A protein surface that sets hydrophobic side chains beside charges of both signs and exposed backbone poses an awkward problem: a binder must cover the nonpolar parts without leaving polar groups buried and unpaired. A DUF1330 domain-containing protein from Halomonadaceae presented such a site, across a helix and neighbouring strands, to a nanobody mutated by a script. All structures and binding effects described here were computed, and none was measured.

The target sequence was: MSHVYVVGQVTVNDPERWLDYVERIPETLASWGGEVIMRGQRASTLAGQPGHPNIVMLRFPDMHAVEQWYDSPEYQALIPLRDAAAQVDLAAYEG

The starting nanobody was: QVQLAESGGGLVQPGGSLRLSCSASGGTFFPLLMGWYRQAPGKQRELVASIYKFKPDYTNYADSVKGRFTISRDNVEKRVYLEMNNLKPEDTAVYYCNAREDAVDYWGQGTQVTVSS

Structure prediction before any mutation:
Amino acid sequence: MSHVYVVGQVTVNDPERWLDYVERIPETLASWGGEVIMRGQRASTLAGQPGHPNIVMLRFPDMHAVEQWYDSPEYQALIPLRDAAAQVDLAAYEG
Amino acid sequence: QVQLAESGGGLVQPGGSLRLSCSASGGTFFPLLMGWYRQAPGKQRELVASIYKFKPDYTNYADSVKGRFTISRDNVEKRVYLEMNNLKPEDTAVYYCNAREDAVDYWGQGTQVTVSS
């Protein structure tokens, strides 16, 4: 049943590095059952003041999978690239 | 799986203008990087302009077209445009739309642009 969703809110500073980062993500997800389910750009603000113009969303089978993915050597190795490319607020949400 | 379709090529006199359009379909997401390449007879295909989905004001241009060509995109309609002004005979080429998705480059069929008196 329930899935866990990892949501990133993103301001891209270096789009070349961001593309490189994004292209490497799917190979880090597979062992943990993760999947990219959305990449979006804010079309309108309906209420409040959203801080980031872009959103990415990953789906995992459970919180254990998220923790194993995030702590994996493969993903951890990408964090310097992620941080050089963008400002990212990243959090997990139970569905 | 990404499919690209170009339009807008044609014959124009030097100093004239054309607008190329490219639509992208068939992919799960609109590609993060799209652009235009061109190939003149006997030459290698070269980048003309590129644009990113998440930072659309970050654009790249070949030196030979800076100030004359403008790339733009419409994420809602999944289209990329190349506005070409002050065209010169050396701009004559087949222009190809390009998209990069999951580290794979996809190409359109090409549209001919001919700049001649």

Numbering is sequential along each chain, not by an antibody scheme, and residues belong to the nanobody unless assigned to the target. Each variant was made from and compared with the parent, the best design up to that point.

Leu33Met/Pro56Ser was predicted to destabilize the complex severely. Leu33 in CDR1 had rested against target Leu19 on the helix, while Pro56 in CDR2 only grazed target Gln41. The variant could not be placed reliably; both replacements are more flexible, but their effects were not separated.

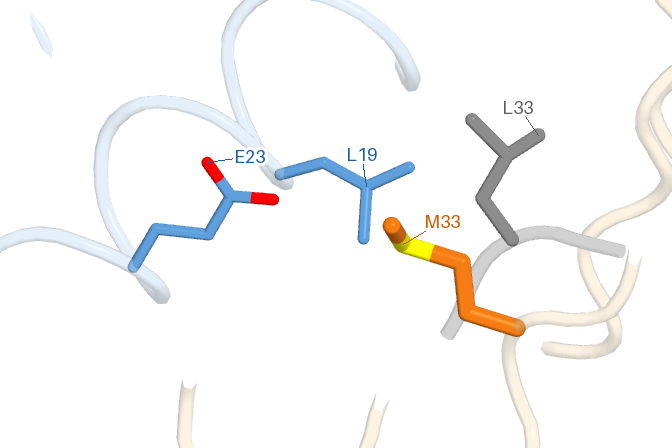
Leu33Met near target Leu19 and Glu23, with the old side chain gray, the new one orange and target residues blue. Here and below, any dashes link polar atoms that lie close in one sampled model; the description keeps to bonds found in a majority of the models.

With Lys55Phe, the modelled interaction became weaker. This CDR2 lysine had lain against target Asn13 and Pro15. A rigid ring may have fitted there less easily than a flexible chain, although no dependable model showed how.

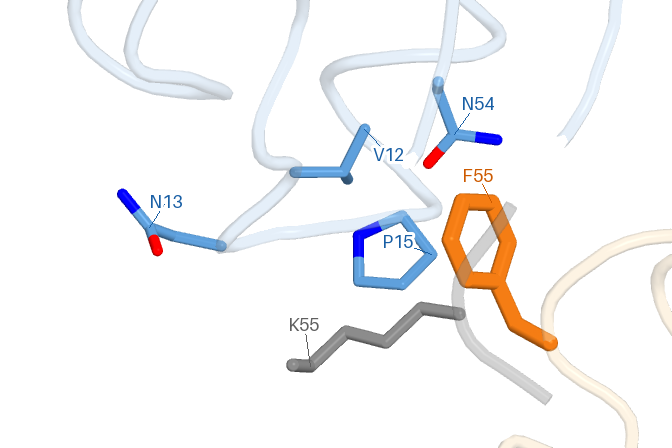
Lys55Phe beside target Val12, Asn13, Pro15 and Asn54.

Glu101Gly underperformed by a wide margin in silico. It removed a salt bridge between CDR3 and target Arg39 and left the binding mode uncertain, suggesting that this parent depended on the charge pair or on the loop shape around it.

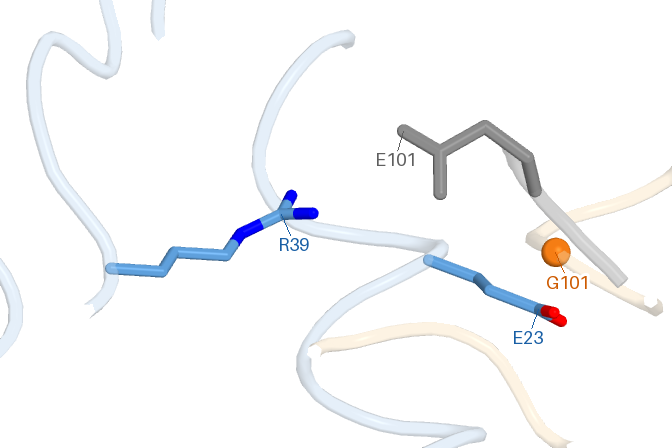
Glu101Gly overlaid on the parent's pose, with target Glu23 and Arg39.

Tyr52Met/Lys53Arg/Lys55Arg/Asp102Ser was expected to hurt greatly. In CDR2, Tyr52 had covered target Pro15, Glu16 and Leu19, and Lys53 had hydrogen-bonded to target Gln41 and the backbone of target Arg39. Lys55 also lay in the interface, whereas Asp102 in CDR3 was marginal. No convincing arrangement emerged, and no single mutation could be blamed.

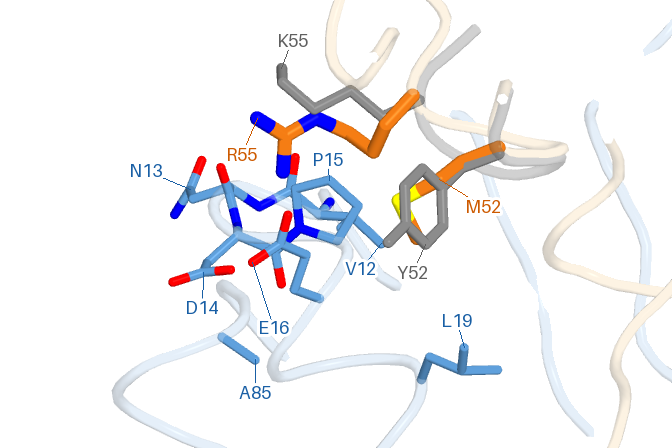
Lys55Arg and Tyr52Met overlaid on the parent's pose, near target Asn13, Pro15, Glu16 and Leu19.

Phe29Tyr/Ala103Gly weakened the modelled interaction. Phe29 in CDR1 had lain along the target strand from Val36 to Arg39, and Ala103 in CDR3 had met target Glu23 through packing and a backbone hydrogen bond. Burying a hydroxyl or loosening CDR3 might have been costly, but the geometry was unresolved.

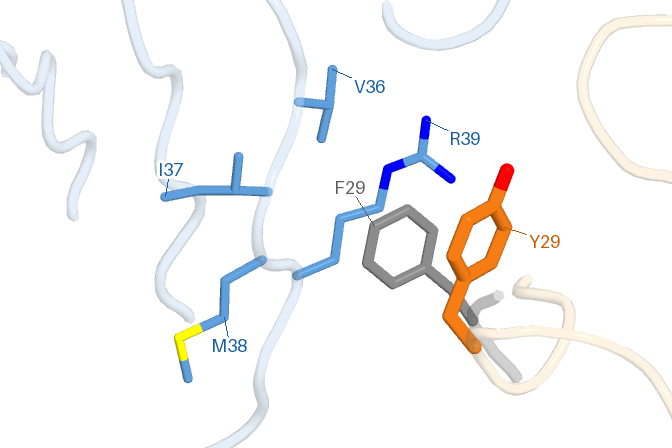
Phe29Tyr overlaid on the parent's pose, along target Val36 to Arg39.

Phe29Leu/Lys53Glu/Phe54Glu/Glu101Trp left predicted binding about the same and was not kept. Leu29 still reached target Met38 and Arg39, and Glu53 preserved the backbone hydrogen bond to target Gln41. In CDR2, Glu54 exchanged packing against target Val12 and Trp18 for a hydrogen bond to Trp18, while staying bonded to target Asn54. Trp101 found no lasting partner, so the other mutations may have offset the lost salt bridge.

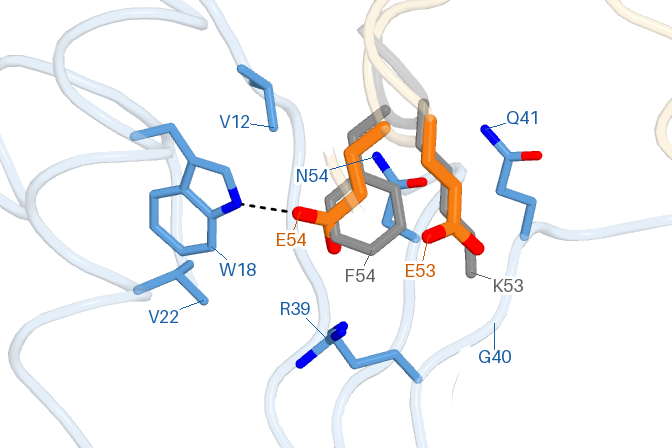
Phe54Glu and Lys53Glu among target Val12, Trp18, Arg39, Gln41 and Asn54.

For Phe54Tyr/Glu101Phe, the prediction was a much less stable complex. The pair added a hydroxyl to the ring beside target Val12 and Trp18 and removed the charge facing target Arg39. Without a trustworthy structure, either remained a possible cause.

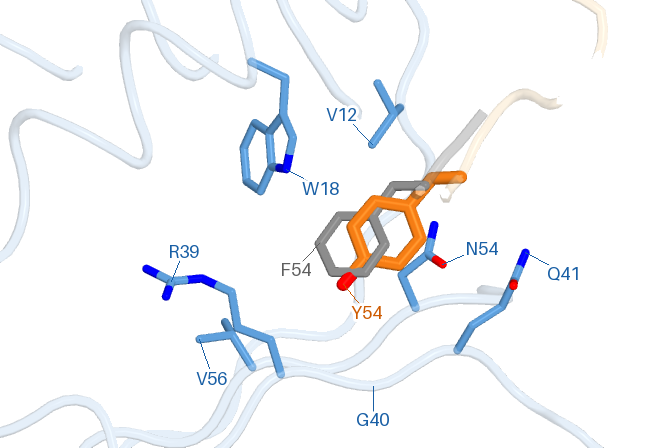
Phe54Tyr near target Val12, Trp18 and Asn54.

Phe29Leu/Glu101Arg markedly underperformed in silico. Its placement was uncertain, but since Leu29 had been tolerated in another combination, repulsion between Arg101 and target Arg39 was a plausible explanation.

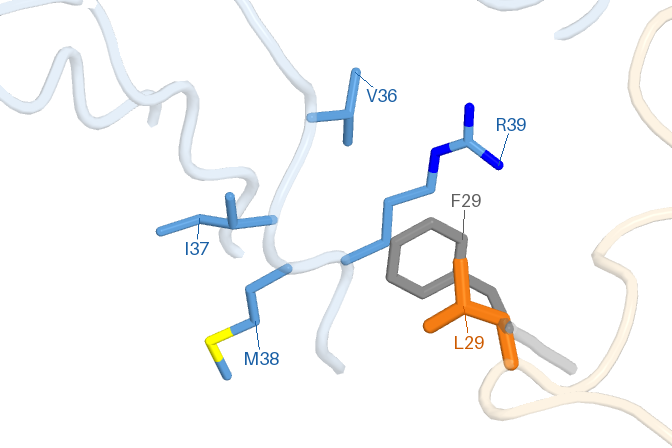
Phe29Leu overlaid on the parent's pose, along target Val36 to Arg39.

Tyr58Pro made the modelled interaction far weaker. Tyr58 in CDR2 had leaned on target Pro15 and Glu16 and hydrogen-bonded to the latter. Proline lacks the aromatic ring and hydroxyl and constrains the backbone, which may explain why no clear binding mode remained.

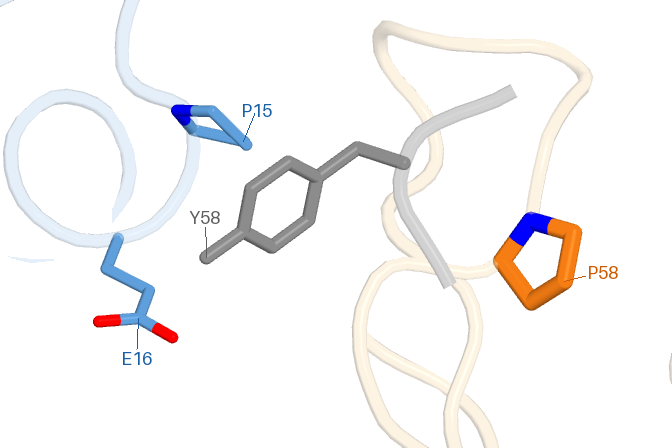
Tyr58Pro overlaid on the parent's pose, with target Pro15 and Glu16.

Tyr52Arg was predicted to be strongly destabilizing. The variant had no well-defined position, and a charged chain was probably a poor substitute for a ring over target Pro15 and Leu19, even with target Glu16 nearby.

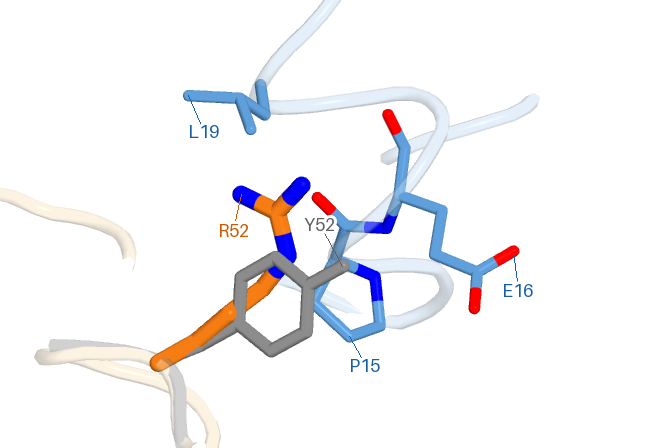
Tyr52Arg overlaid on the parent's pose, with target Pro15, Glu16 and Leu19.

Phe29Ile/Phe30Ala/Tyr52Phe/Glu101Gly outperformed the starting design in silico and became the parent. Ile29 contacted target Val36 and Ile37, Phe52 settled against target Trp18 and Leu19, and position 30 in CDR1 had no persistent contact before or after. Lys55 moved from target Pro15 to target Gln41, Pro53 and the Arg42 backbone, while Leu32 left target Leu19 and Lys53 lost its bond to target Arg39. Glu101Gly, very damaging alone, was thus accommodated, perhaps through this repacking.

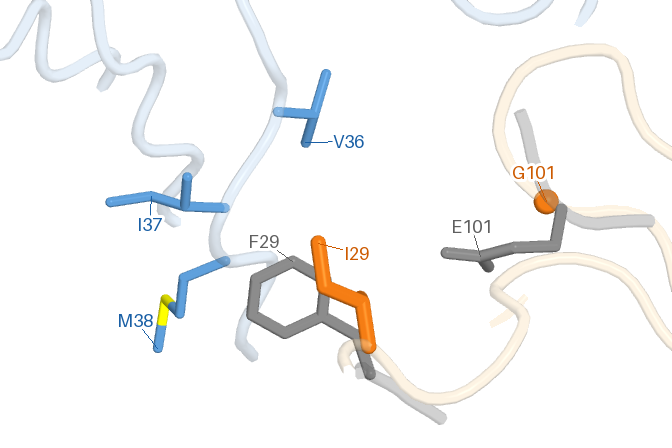
Phe29Ile and Glu101Gly, with the old binder overlaid on the new pose and target Val36, Ile37 and Met38 drawn.

Leu32Tyr/Lys55Arg was expected to hurt considerably. Leu32 in CDR1 had touched target Arg39, and Lys55 now lay near the like charge of target Arg42. Crowding by tyrosine or a poor fit of arginine was conceivable, but the model was too uncertain to decide.

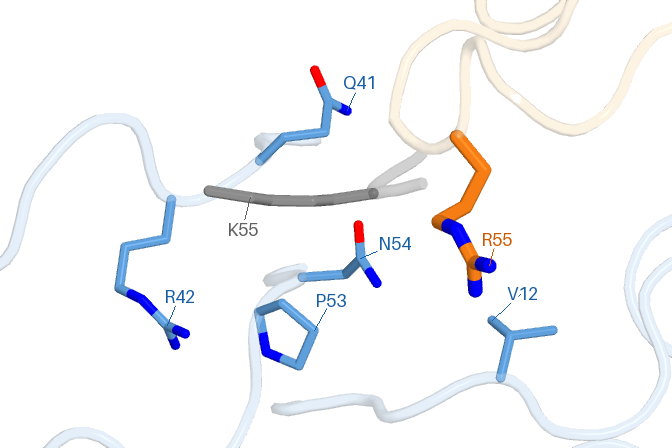
Lys55Arg overlaid on the parent's pose, near target Gln41, Arg42, Pro53 and Asn54.

Lys53Ile was predicted to stabilize the complex and was carried forward. Ile53 scarcely reached target Gln41, to which the lysine's backbone had been bonded, so the benefit probably arose from an accompanying shift of the nanobody. Thr28 gained a hydrogen bond to the backbone of target Ile37, the Ala30 backbone bonded to target Arg39, and Leu32 regained target Leu19. Meanwhile Phe52 left target Trp18, and Lys55 released target Gln41 and Arg42.

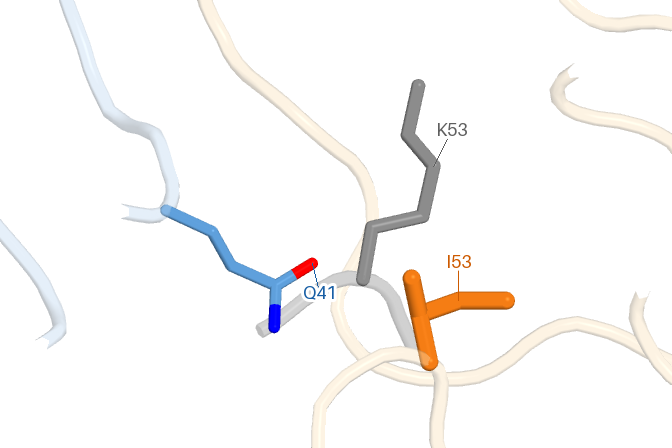
Lys53Ile beside target Gln41.

After Arg100Pro, the modelled interaction was much weaker. Arg100 in CDR3 had combined packing against target Leu19 with a salt bridge to target Glu23. Proline offers neither that reach nor that charge and may have distorted the loop; no reliable complex was obtained.

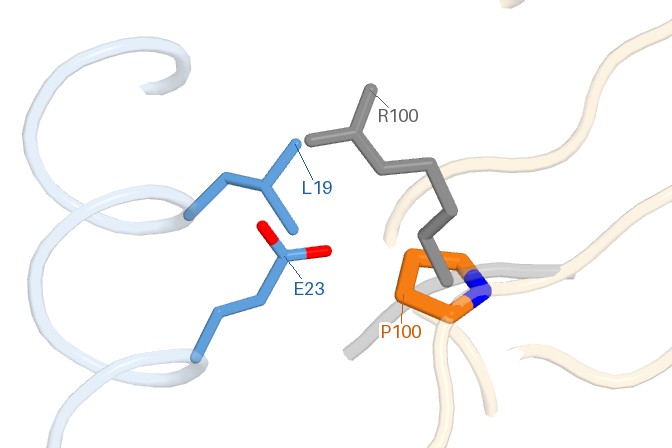
Arg100Pro overlaid on the parent's pose, with target Leu19 and Glu23.

Ile29Val/Lys55Arg strengthened the modelled interaction, and both mutations were retained. Ile29 had by then touched target Val36 and Arg39, whereas the smaller valine also met target Ile37 and Met38. Arg55 kept the lysine's renewed contact with target Pro15 and added a hydrogen bond to the backbone of target Val12. Either mutation could have supplied the gain.

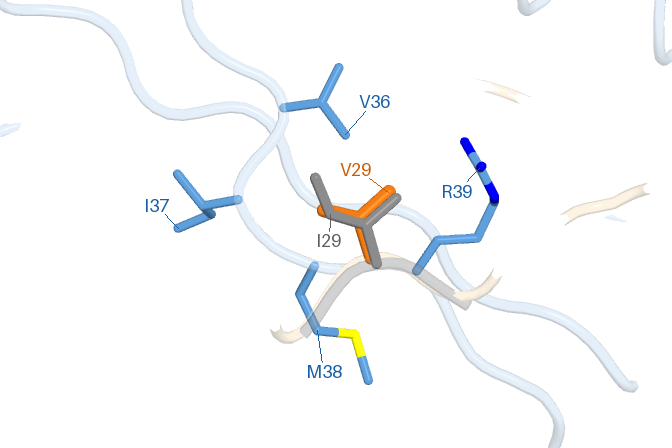
Ile29Val along target Val36 to Arg39.

Ala30Pro/Leu32Trp/Phe54Gln/Ala103Gly was predicted to destabilize the complex greatly. Proline removed the amide hydrogen from a backbone that had paired with target Arg39, and tryptophan added bulk among target Trp18, Leu19, Val22 and Arg39. Phe54 had covered target Arg39 to Gln41 and Asn54, and Ala103 had touched target Pro26. The variant could not be positioned with confidence, and any of these changes might have contributed.

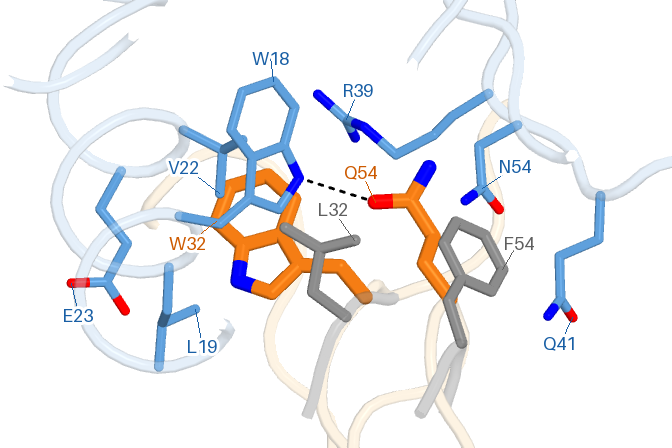
Phe54Gln and Leu32Trp among target Trp18, Leu19, Val22, Arg39, Gln41 and Asn54.

The best design overall therefore carried Phe29Val/Phe30Ala/Tyr52Phe/Lys53Ile/Lys55Arg/Glu101Gly. It far outperformed the start in silico, although its interface was predicted with only moderate confidence.

Its sequence was: QVQLAESGGGLVQPGGSLRLSCSASGGTVAPLLMGWYRQAPGKQRELVASIFIFRPDYTNYADSVKGRFTISRDNVEKRVYLEMNNLKPEDTAVYYCNARGDAVDYWGQGTQVTVSS

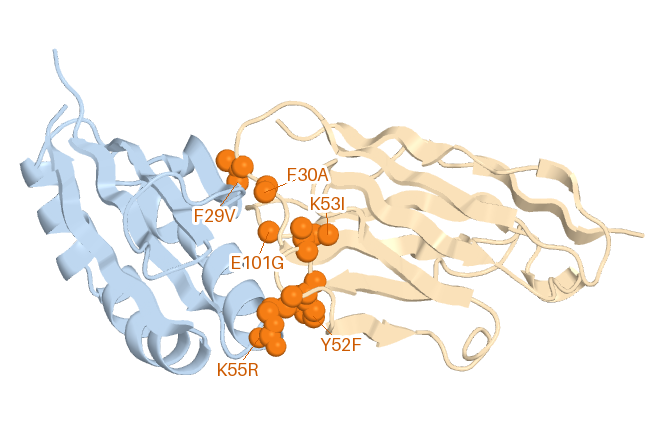
The final complex, with the target pale blue, the binder pale orange and side chains differing from the start as orange spheres.

Against this target, the predictions favored a CDR1 that followed the Val36 to Arg39 strand, with a compact hydrophobic side chain at 29 and hydrogen bonds from Thr28 and the Ala30 backbone. Over the target helix they favored Leu32, Leu33 and aromatic rings at 52 and 58, with Arg100 pairing with target Glu23. Phe54 against target Arg39 to Gln41 and Arg55 reaching the target Val12 backbone added to the interface, and isoleucine was preferred to lysine at 53 despite little direct contact. The predictions disfavored proline at 58 or 100, arginine at 52 and phenylalanine at 55; bulky rings at 32 were suspect, though tried only in combinations. The salt bridge from Glu101 appeared dispensable only alongside other mutations, so its removal had to be judged together with the rest of the interface.